# Side-chain choices for a minibinder against Immunity protein 53

The surface this binder covers on Immunity protein 53, from Bacillales, runs from a loop near the N-terminus, across a hydrophobic patch bordered by acidic residues, to a pair of tryptophans.

Target sequence: MRKYVKLEVPEVNIHPLRITEGWKVNYNNFFEIDPRNLEPDDDCWFMFTESLLQLYHEKSSITLDLGWNLDISPDGNYLVWIIKNMDWENPIHEFTSDNYKKVIEYIEFHLKQITFTW

Starting binder, 68 residues: HRPLTPREQLFAAFIEVLNAETPAEAERLLAEVPAFSEEMKDFARQVFTRNQPAGEPLEVRQRRARGQ

This is the structural model for those sequences.
């Protein structure tokens, strides 16, 4: 009976991030979904993967990388890495939180800081 | 320890795809989940591709997150 009804991708919008000048978007699946508002069986958990957002600032050779660690886990967290010169082993900044709004504030602070420093 | 709900089974299946070692394995795993729409399968492929060859950053993140 239910094999006619397939699981579809949830209809959600990309979070309208305030990306400052000089940043290239490599990819963006950072959706406007607060994980603290989700029940464990919510289909929106499919949107919480380890490769959510990656921005590159060419002038400084800095990458800002956001993911949810671990994939789809309600017990996971956002992980933000700020990397210079592709040195993924030694992030210049690292931030971990399950708080959607704090992650946005952290990202936007560093996007602005880097734009206006470099 | 209770059995997984149908939704939890679909979450597990999706995670299994993302953790595949090769694109061929990812496709085999996707073929085994008829409950996923073609759009959902395309989404899984997109995420899998991002986790592969630029995946050294992801692998490093995973090791650090686990305290390795």
């Amino acid at each position: 009976m239910r094999k006619y009804v397939k699981l579809e991708v949830p209809e959600v919008n990309i979070h309208p991030l305030r990306i400052t000048e000089g940043w290239k978007v490599n990819y963006n699946n950072f959706f406007e979904i607060d994980p603290r508002n989700l029940e464990p069986d919510d289909d929106c958990w499919f949107m919480f993967t380890e490769s959510l957002l990656q921005l590159y600032h060419e002038k400084s050779s800095i990458t800002l990388d956001l993911g949810w660690n671990l994939d789809i886990s309600p017990d996971g967290n956002y992980l933000v890495w700020i990397i210079k010169n592709m040195d993924w082993e030694n992030p210049i900044h690292e931030f971990t939180s399950d708080n959607y709004k704090k992650v946005i504030e952290y990202i936007e602070f560093h996007l602005k800081q880097i734009t206006f420093t470099w | 320890h209770r059995p997984l709900t149908p939704r939890e089974q679909l979450f597990a299946a999706f995670i299994e795809v993302l953790n595949a070692e090769t694109p061929a394995e990812a496709e085999r795993l996707l073929a085994e989940v008829p409950a996923f729409s073609e759009e959902m399968k395309d989404f899984a492929r997109q995420v899998f591709t991002r986790n592969q060859p630029a995946g050294e950053p992801l692998e490093v993140r995973q090791r650090r997150a686990r305290g390795q």

All structures and binding changes here come from computational predictions, with nothing measured.

Binder helix 1 lies against target Phe46 and Ile72, and a binder loop pairs with the backbone of target Leu7. Helix 3 stretches from target Val9 to Tyr27, and helix 4 covers target Trp81 and Trp88. Mutations are always in the binder, and each round is compared with the reference, meaning the best design so far.

## Round 1: Pro53Ile

Pro53, in helix 3, has no stable contact with the target. In the model, Pro53Ile seems to enhance affinity, and it becomes the reference. Isoleucine finds no steady partner either, so contacts don't explain the gain. Removing a proline may help the helix.

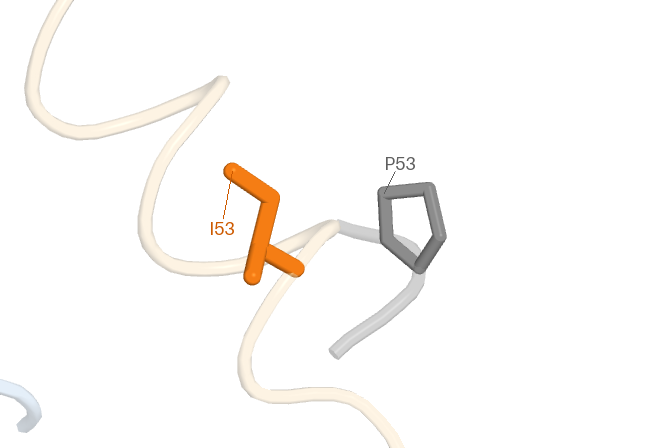
Pro53Ile with the old binder laid onto the new pose, old side chain gray and new orange; target residues, blue elsewhere, are too distant to draw. Dashes in these pictures mark polar contacts in a single prediction; the text follows the consensus of the predictions, so the two can differ.

## Round 2: Pro57Gly

Pro57, in helix 4, rests on target Trp88. With Pro57Gly, predicted binding improves, and the mutation is kept. Glycine only grazes target Trp81 and Trp88, so the benefit may come from letting the backbone settle differently.

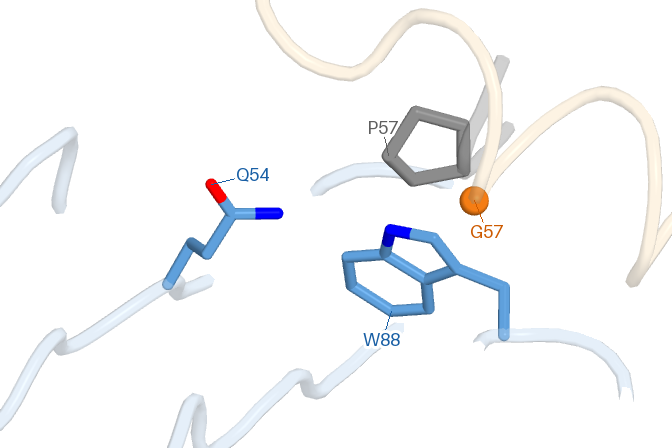
Pro57Gly with target Gln54 and Trp88.

## Round 3: Arg50Pro

Arg50, in helix 3, lies against target Tyr27, Asn29 and Ser51, hydrogen-bonding to Thr49 and the Ser51 backbone. The Arg50Pro variant is predicted to perform far worse than the reference and is dropped. Proline still touches target Tyr27 and Ser51, but it loses the hydrogen bonds and probably distorts the helix.

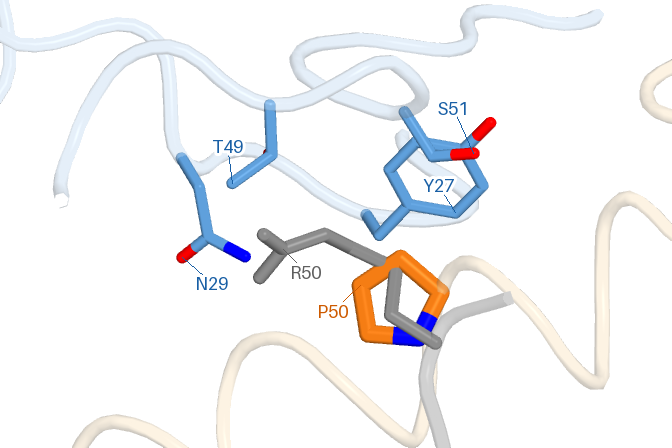
Arg50Pro with target Tyr27, Asn29, Thr49 and Ser51.

## Round 4: Ile15Met, Phe43Trp, Ile53Met and Arg64Pro

In the reference, Ile15 touches target Ile72, Phe43 meets target Val9 and Met47, Ile53 now reaches target Tyr27, and Arg64 lies on target Trp81. Together, these mutations seem to diminish predicted affinity sharply, and none is kept. The variant cannot be placed reliably, leaving its contacts unknown. A proline in helix 4 and crowding by tryptophan are both plausible causes.

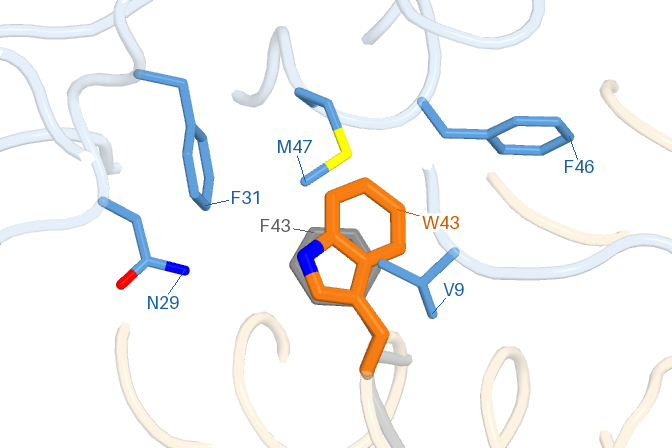
Phe43Trp laid onto the earlier design's pose, with target Val9, Phe31, Phe46 and Met47.

## Round 5: Glu39Lys

Glu39, in helix 3, sits near the like charge of target Glu8. When Glu39Lys reverses the binder's charge, computed binding holds, and the reference stays. Lysine only brushes target Glu8 and Val9, suggesting that the repulsion costs little.

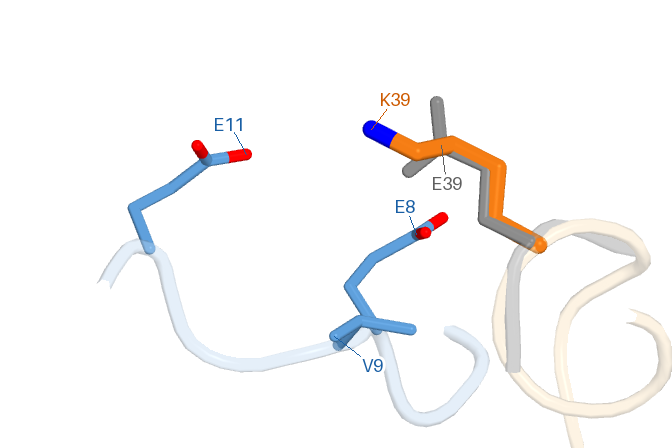
Glu39Lys with target Glu8, Val9 and Glu11.

## Round 6: Gln62Lys

Gln62, in helix 4, hydrogen-bonds to target Glu50. The Gln62Lys variant is predicted to perform on par with the reference and is set aside. Lysine leans on that glutamate without a salt bridge, apparently an even trade.

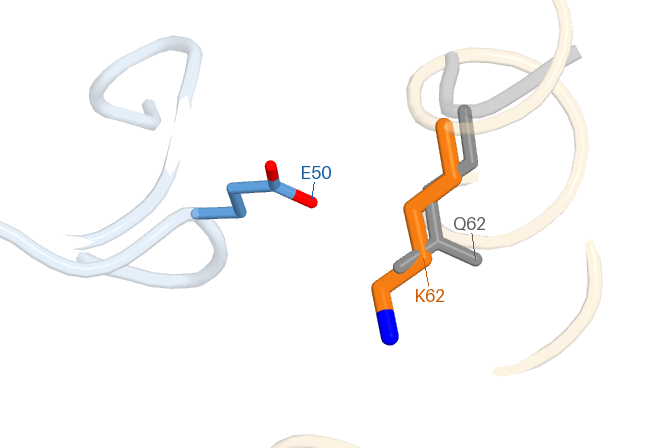
Gln62Lys with target Glu50.

## Round 7: Arg50Asn

Arg50 still spans target Tyr27, Asn29, Thr49 and Ser51. Arg50Asn seems to enhance modelled affinity and is carried forward. Asparagine retains only the Tyr27 contact, while binder Phe43 gains target Phe31 and binder Gln46 hydrogen-bonds to target Asn29. A shorter side chain may let helix 3 seat better, provided it spares the backbone the strain of proline.

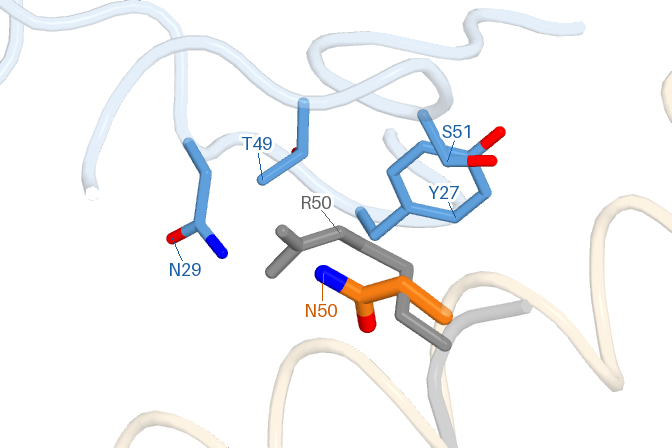
Arg50Asn with target Tyr27, Asn29, Thr49 and Ser51.

## Round 8: Ser37Met

Ser37, in the binder loop, hydrogen-bonds to the target Leu7 backbone through both its backbone and its hydroxyl, and also bonds to target Glu8. With Ser37Met, predicted binding worsens greatly, so serine stays. Methionine lies against target Lys6 and Leu7 with none of those bonds, and binder Pro34 loses its backbone bond to target Lys6. The small hydroxyl probably pins the two loops together.

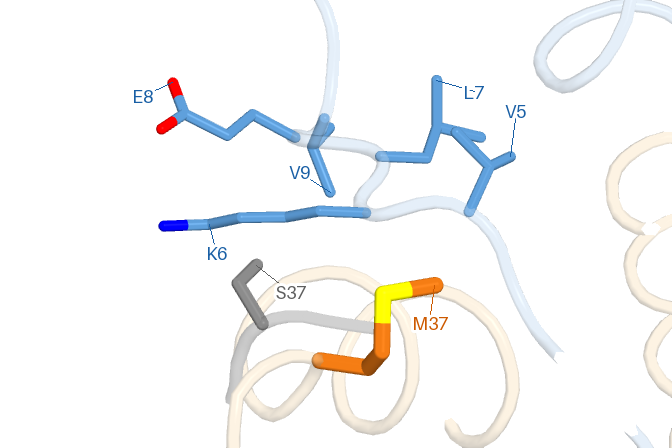
Ser37Met with target Val5 through Val9.

## Round 9: Phe11Tyr, Ala54Lys, Arg64Ser and Ala65Thr

Phe11, in helix 1, sits among target Asp41, Trp45, Phe46 and Ile72. Arg64 rests on target Trp81 and forms a salt bridge with target Glu89, while both alanines make only glancing contact. This variant is predicted to perform worse than the reference and is discarded.

Lys54 gains a salt bridge to target Asp65, but Tyr11 keeps only target Phe46 and Ile72, and Ser64 has no lasting partner. The losses may outweigh the gain, though no single mutation can be blamed.

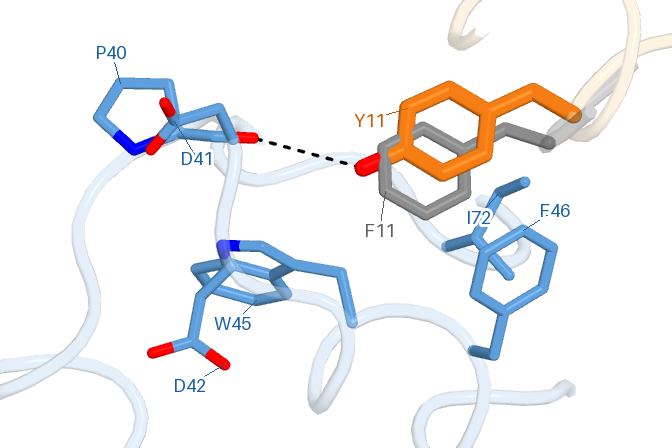
Phe11Tyr with target Asp41, Trp45, Phe46 and Ile72.

## Round 10: Leu10Phe, Ala35Gly, Asn50His and Val60Ala

Leu10 skims target Leu7 and Phe46, and Ala35 pairs with the target Leu7 backbone. Asn50 touches target Tyr27, and Val60 covers target Trp81, Trp88 and Glu89. The combination seems to diminish computed affinity and is dropped.

Phe10 reaches target Leu7, Gly35 preserves the backbone bond, and His50 adds a hydrogen bond to target Asn29. Ala60 keeps both tryptophans but loses target Glu89. Thinner packing there, or extra bulk at binder position 10, could be responsible.

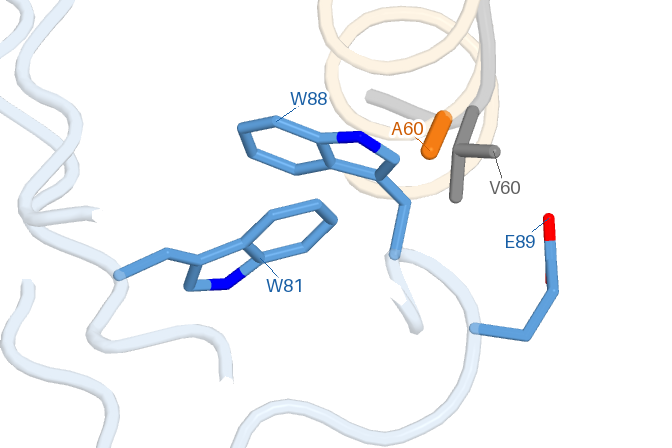
Val60Ala with target Trp81, Trp88 and Glu89.

## Round 11: Phe11Ile, Leu18Thr, Glu39Ser and Asn50His

Phe11 contacts target Asp41, Trp45, Phe46 and Ile72, and Leu18 touches target Thr49. Glu39 neighbors target Glu8, and Asn50 meets target Tyr27. With these four mutations, predicted binding improves, and all enter the reference.

Ile11 holds target Phe46 and Ile72, while Thr18 just grazes target Asp71. Ser39 hydrogen-bonds to target Glu8, and His50 to target Asn29. The added polar contacts may help, but this round cannot divide the credit.

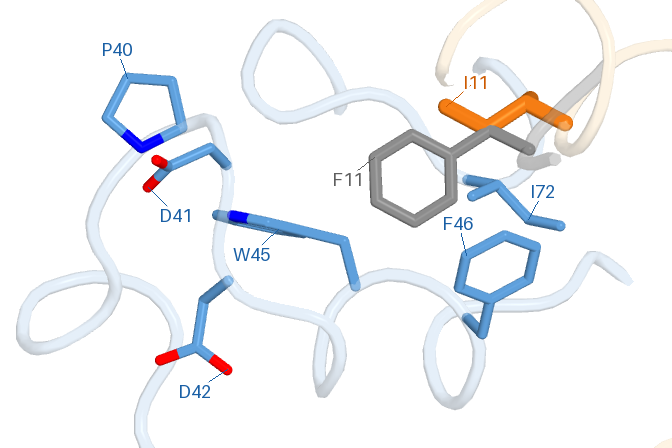
Phe11Ile with target Asp41, Trp45, Phe46 and Ile72.

## Round 12: Ile53Arg

Ile53 leans on target Tyr27. The Ile53Arg variant is expected to match the reference, which stays. Arginine keeps that contact and bonds to the target Asn26 backbone, perhaps gaining only enough to pay for ordering a flexible side chain.

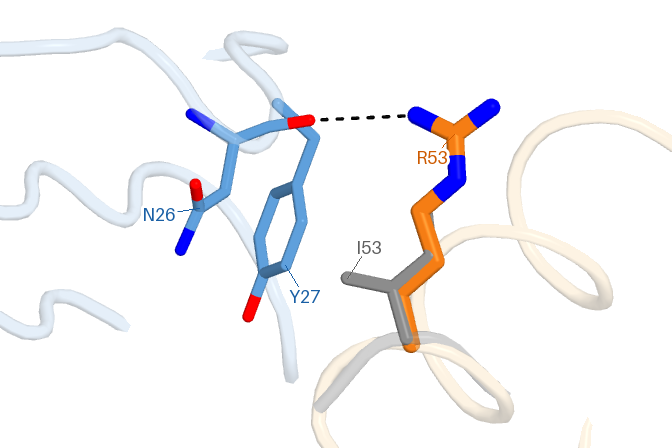
Ile53Arg with target Asn26 and Tyr27.

## Round 13: Ala35Gly, Met40Phe, Phe43Tyr and His50Asn

Ala35 pairs with target Leu7, and Met40 covers target Leu7, Val9 and Phe46. Phe43 touches target Val9, Phe31 and Met47, and His50 engages target Tyr27 and Asn29. The set seems to leave predicted affinity intact and is not adopted.

Gly35 and Phe40 preserve the old contacts. Tyr43 adds a hydrogen bond to the target Phe46 backbone, while Asn50 gives up the one to target Asn29. The effects may be small or may cancel.

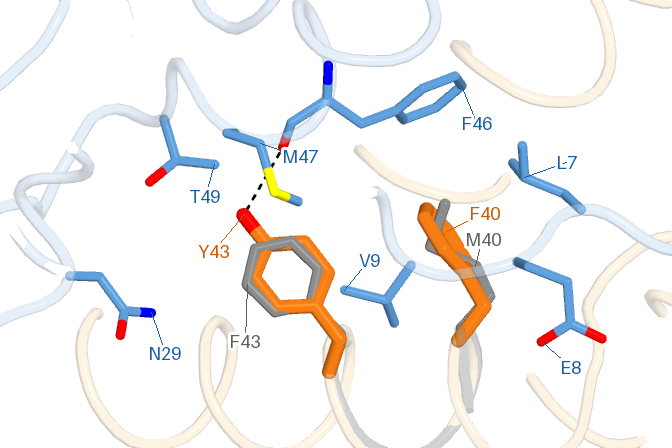
Phe43Tyr and Met40Phe with target Leu7, Val9, Phe46 and Met47.

## Round 14: Met40Phe

Met40, in helix 3, sits on target Leu7, Val9 and Phe46. With Met40Phe alone, modelled binding holds, and the reference is unchanged. The ring meets the same residues, so this patch appears to accept either hydrophobic shape.

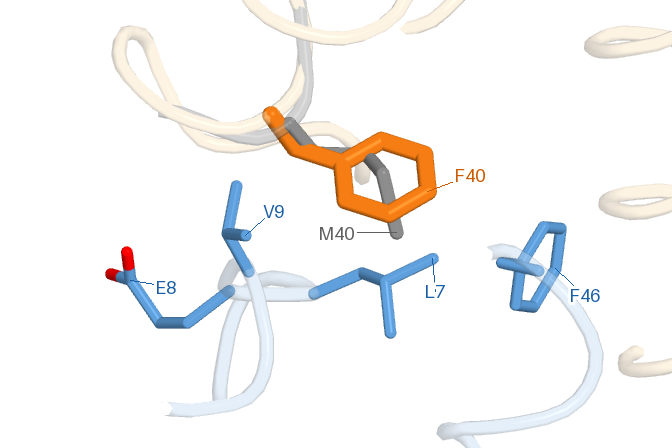
Met40Phe with target Leu7, Glu8, Val9 and Phe46.

## Round 15: His50Asn

His50 rests on target Tyr27 and hydrogen-bonds to target Asn29. The His50Asn variant performs about as well as the reference in the model, and histidine stays. Asparagine keeps only the tyrosine contact. The histidine's hydrogen bond therefore looks dispensable, and the gain in round 11 probably owes more to the other mutations.

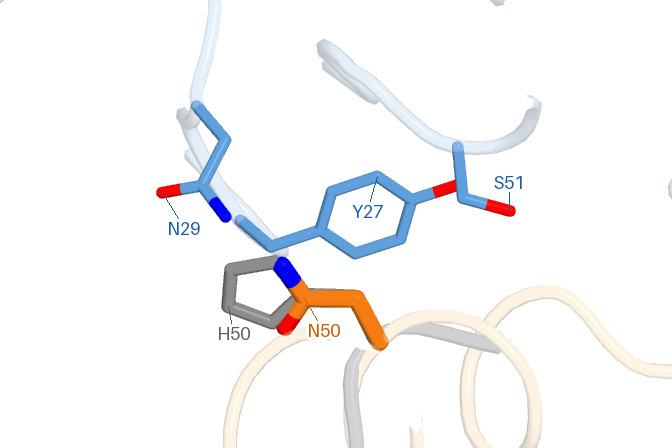
His50Asn with target Tyr27, Asn29 and Ser51.

## Round 16: Arg61Asp

Arg61, in helix 4, forms a salt bridge with target Asp65, bonds to the target Glu50 backbone, and lies along target Leu79 and Trp81. Arg61Asp seems to diminish predicted affinity and is rejected. Aspartate makes no stable contact, and the binder shifts. It is probably too short to replace arginine, and its charge would repel the target's acids.

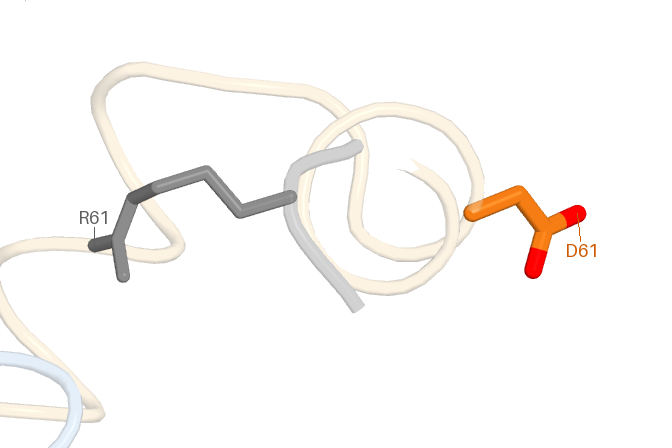
Arg61Asp with the old binder laid onto the new pose and no target residue near enough to draw.

## Round 17: Val60Arg

Val60 nestles against target Trp81, Trp88 and Glu89. With Val60Arg, computed binding holds, and valine is retained. Arginine keeps these contacts and adds a salt bridge to target Glu89. Its aliphatic stem likely stands in for valine, while competition from water may limit the value of the charge pair.

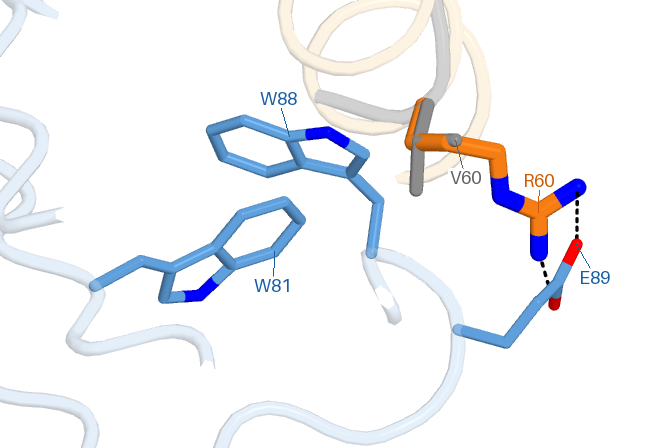
Val60Arg with target Trp81, Trp88 and Glu89.

## Round 18: Ser39Met

Ser39 hydrogen-bonds to target Glu8. The Ser39Met variant is predicted to perform on par with the reference and is not kept. Methionine loses the bond and hardly reaches target Glu8 or Val9, again suggesting a tolerant position.

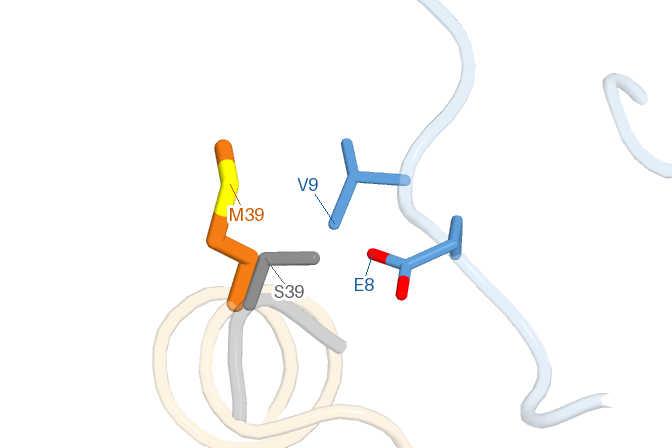
Ser39Met with target Glu8 and Val9.

## Round 19: Asn51Gln

Asn51, in helix 3, hydrogen-bonds to target Ser51. Asn51Gln seems to leave modelled affinity intact, so the reference stands. Glutamine keeps that bond and adds others to target Glu50 and the Ser51 backbone. The contacts don't explain why this brings no gain.

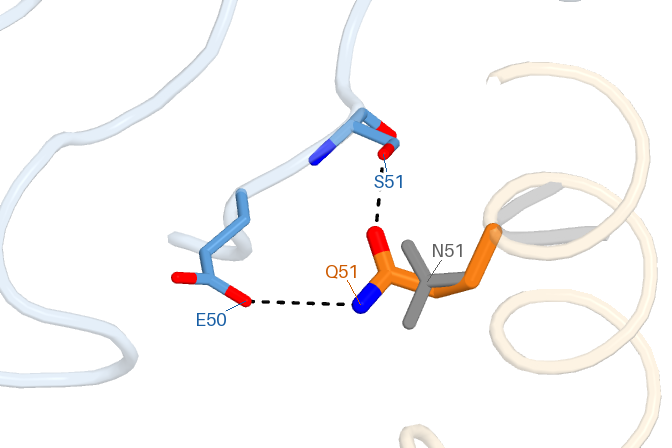
Asn51Gln with target Glu50 and Ser51.

## The resulting design

The best design is the round 11 variant, predicted to bind far better than the start, with a confidently modelled interface. It carries Phe11Ile, Leu18Thr, Glu39Ser, Arg50His, Pro53Ile and Pro57Gly.

Final sequence: HRPLTPREQLIAAFIEVTNAETPAEAERLLAEVPAFSESMKDFARQVFTHNQIAGEGLEVRQRRARGQ

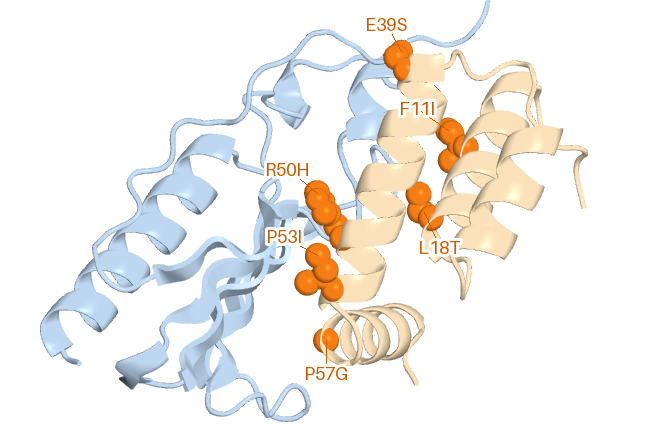
The whole final complex, target pale blue and binder pale orange, with side chains that differ from the start as orange spheres.

## What this target wants from a binder

The predictions most clearly favor two polar anchors in the binder. Ser37 ties its loop to target Leu7 and Glu8, and Arg61 supplies the length and positive charge to reach target Asp65. Methionine at the first or aspartate at the second is enough to weaken predicted binding.

Around these anchors, the favored designs use hydrophobic side chains. Binder positions 11 and 14 cover target Phe46 and Ile72, while positions 40 and 43 cover the patch around target Val9. Methionine or phenylalanine serves at 40, and valine or arginine at 60 suits the target's tryptophans. Binder Arg7 and Arg64 pair with target Asp43 and Glu89, although neither is tested alone.

At binder position 50, the predictions prefer a compact asparagine or histidine against target Tyr27. They also favor avoiding proline at 50, 53 and 57. Position 39 is permissive, and extra hydrogen bonds or salt bridges from 51, 53 or 60 bring no predicted advantage.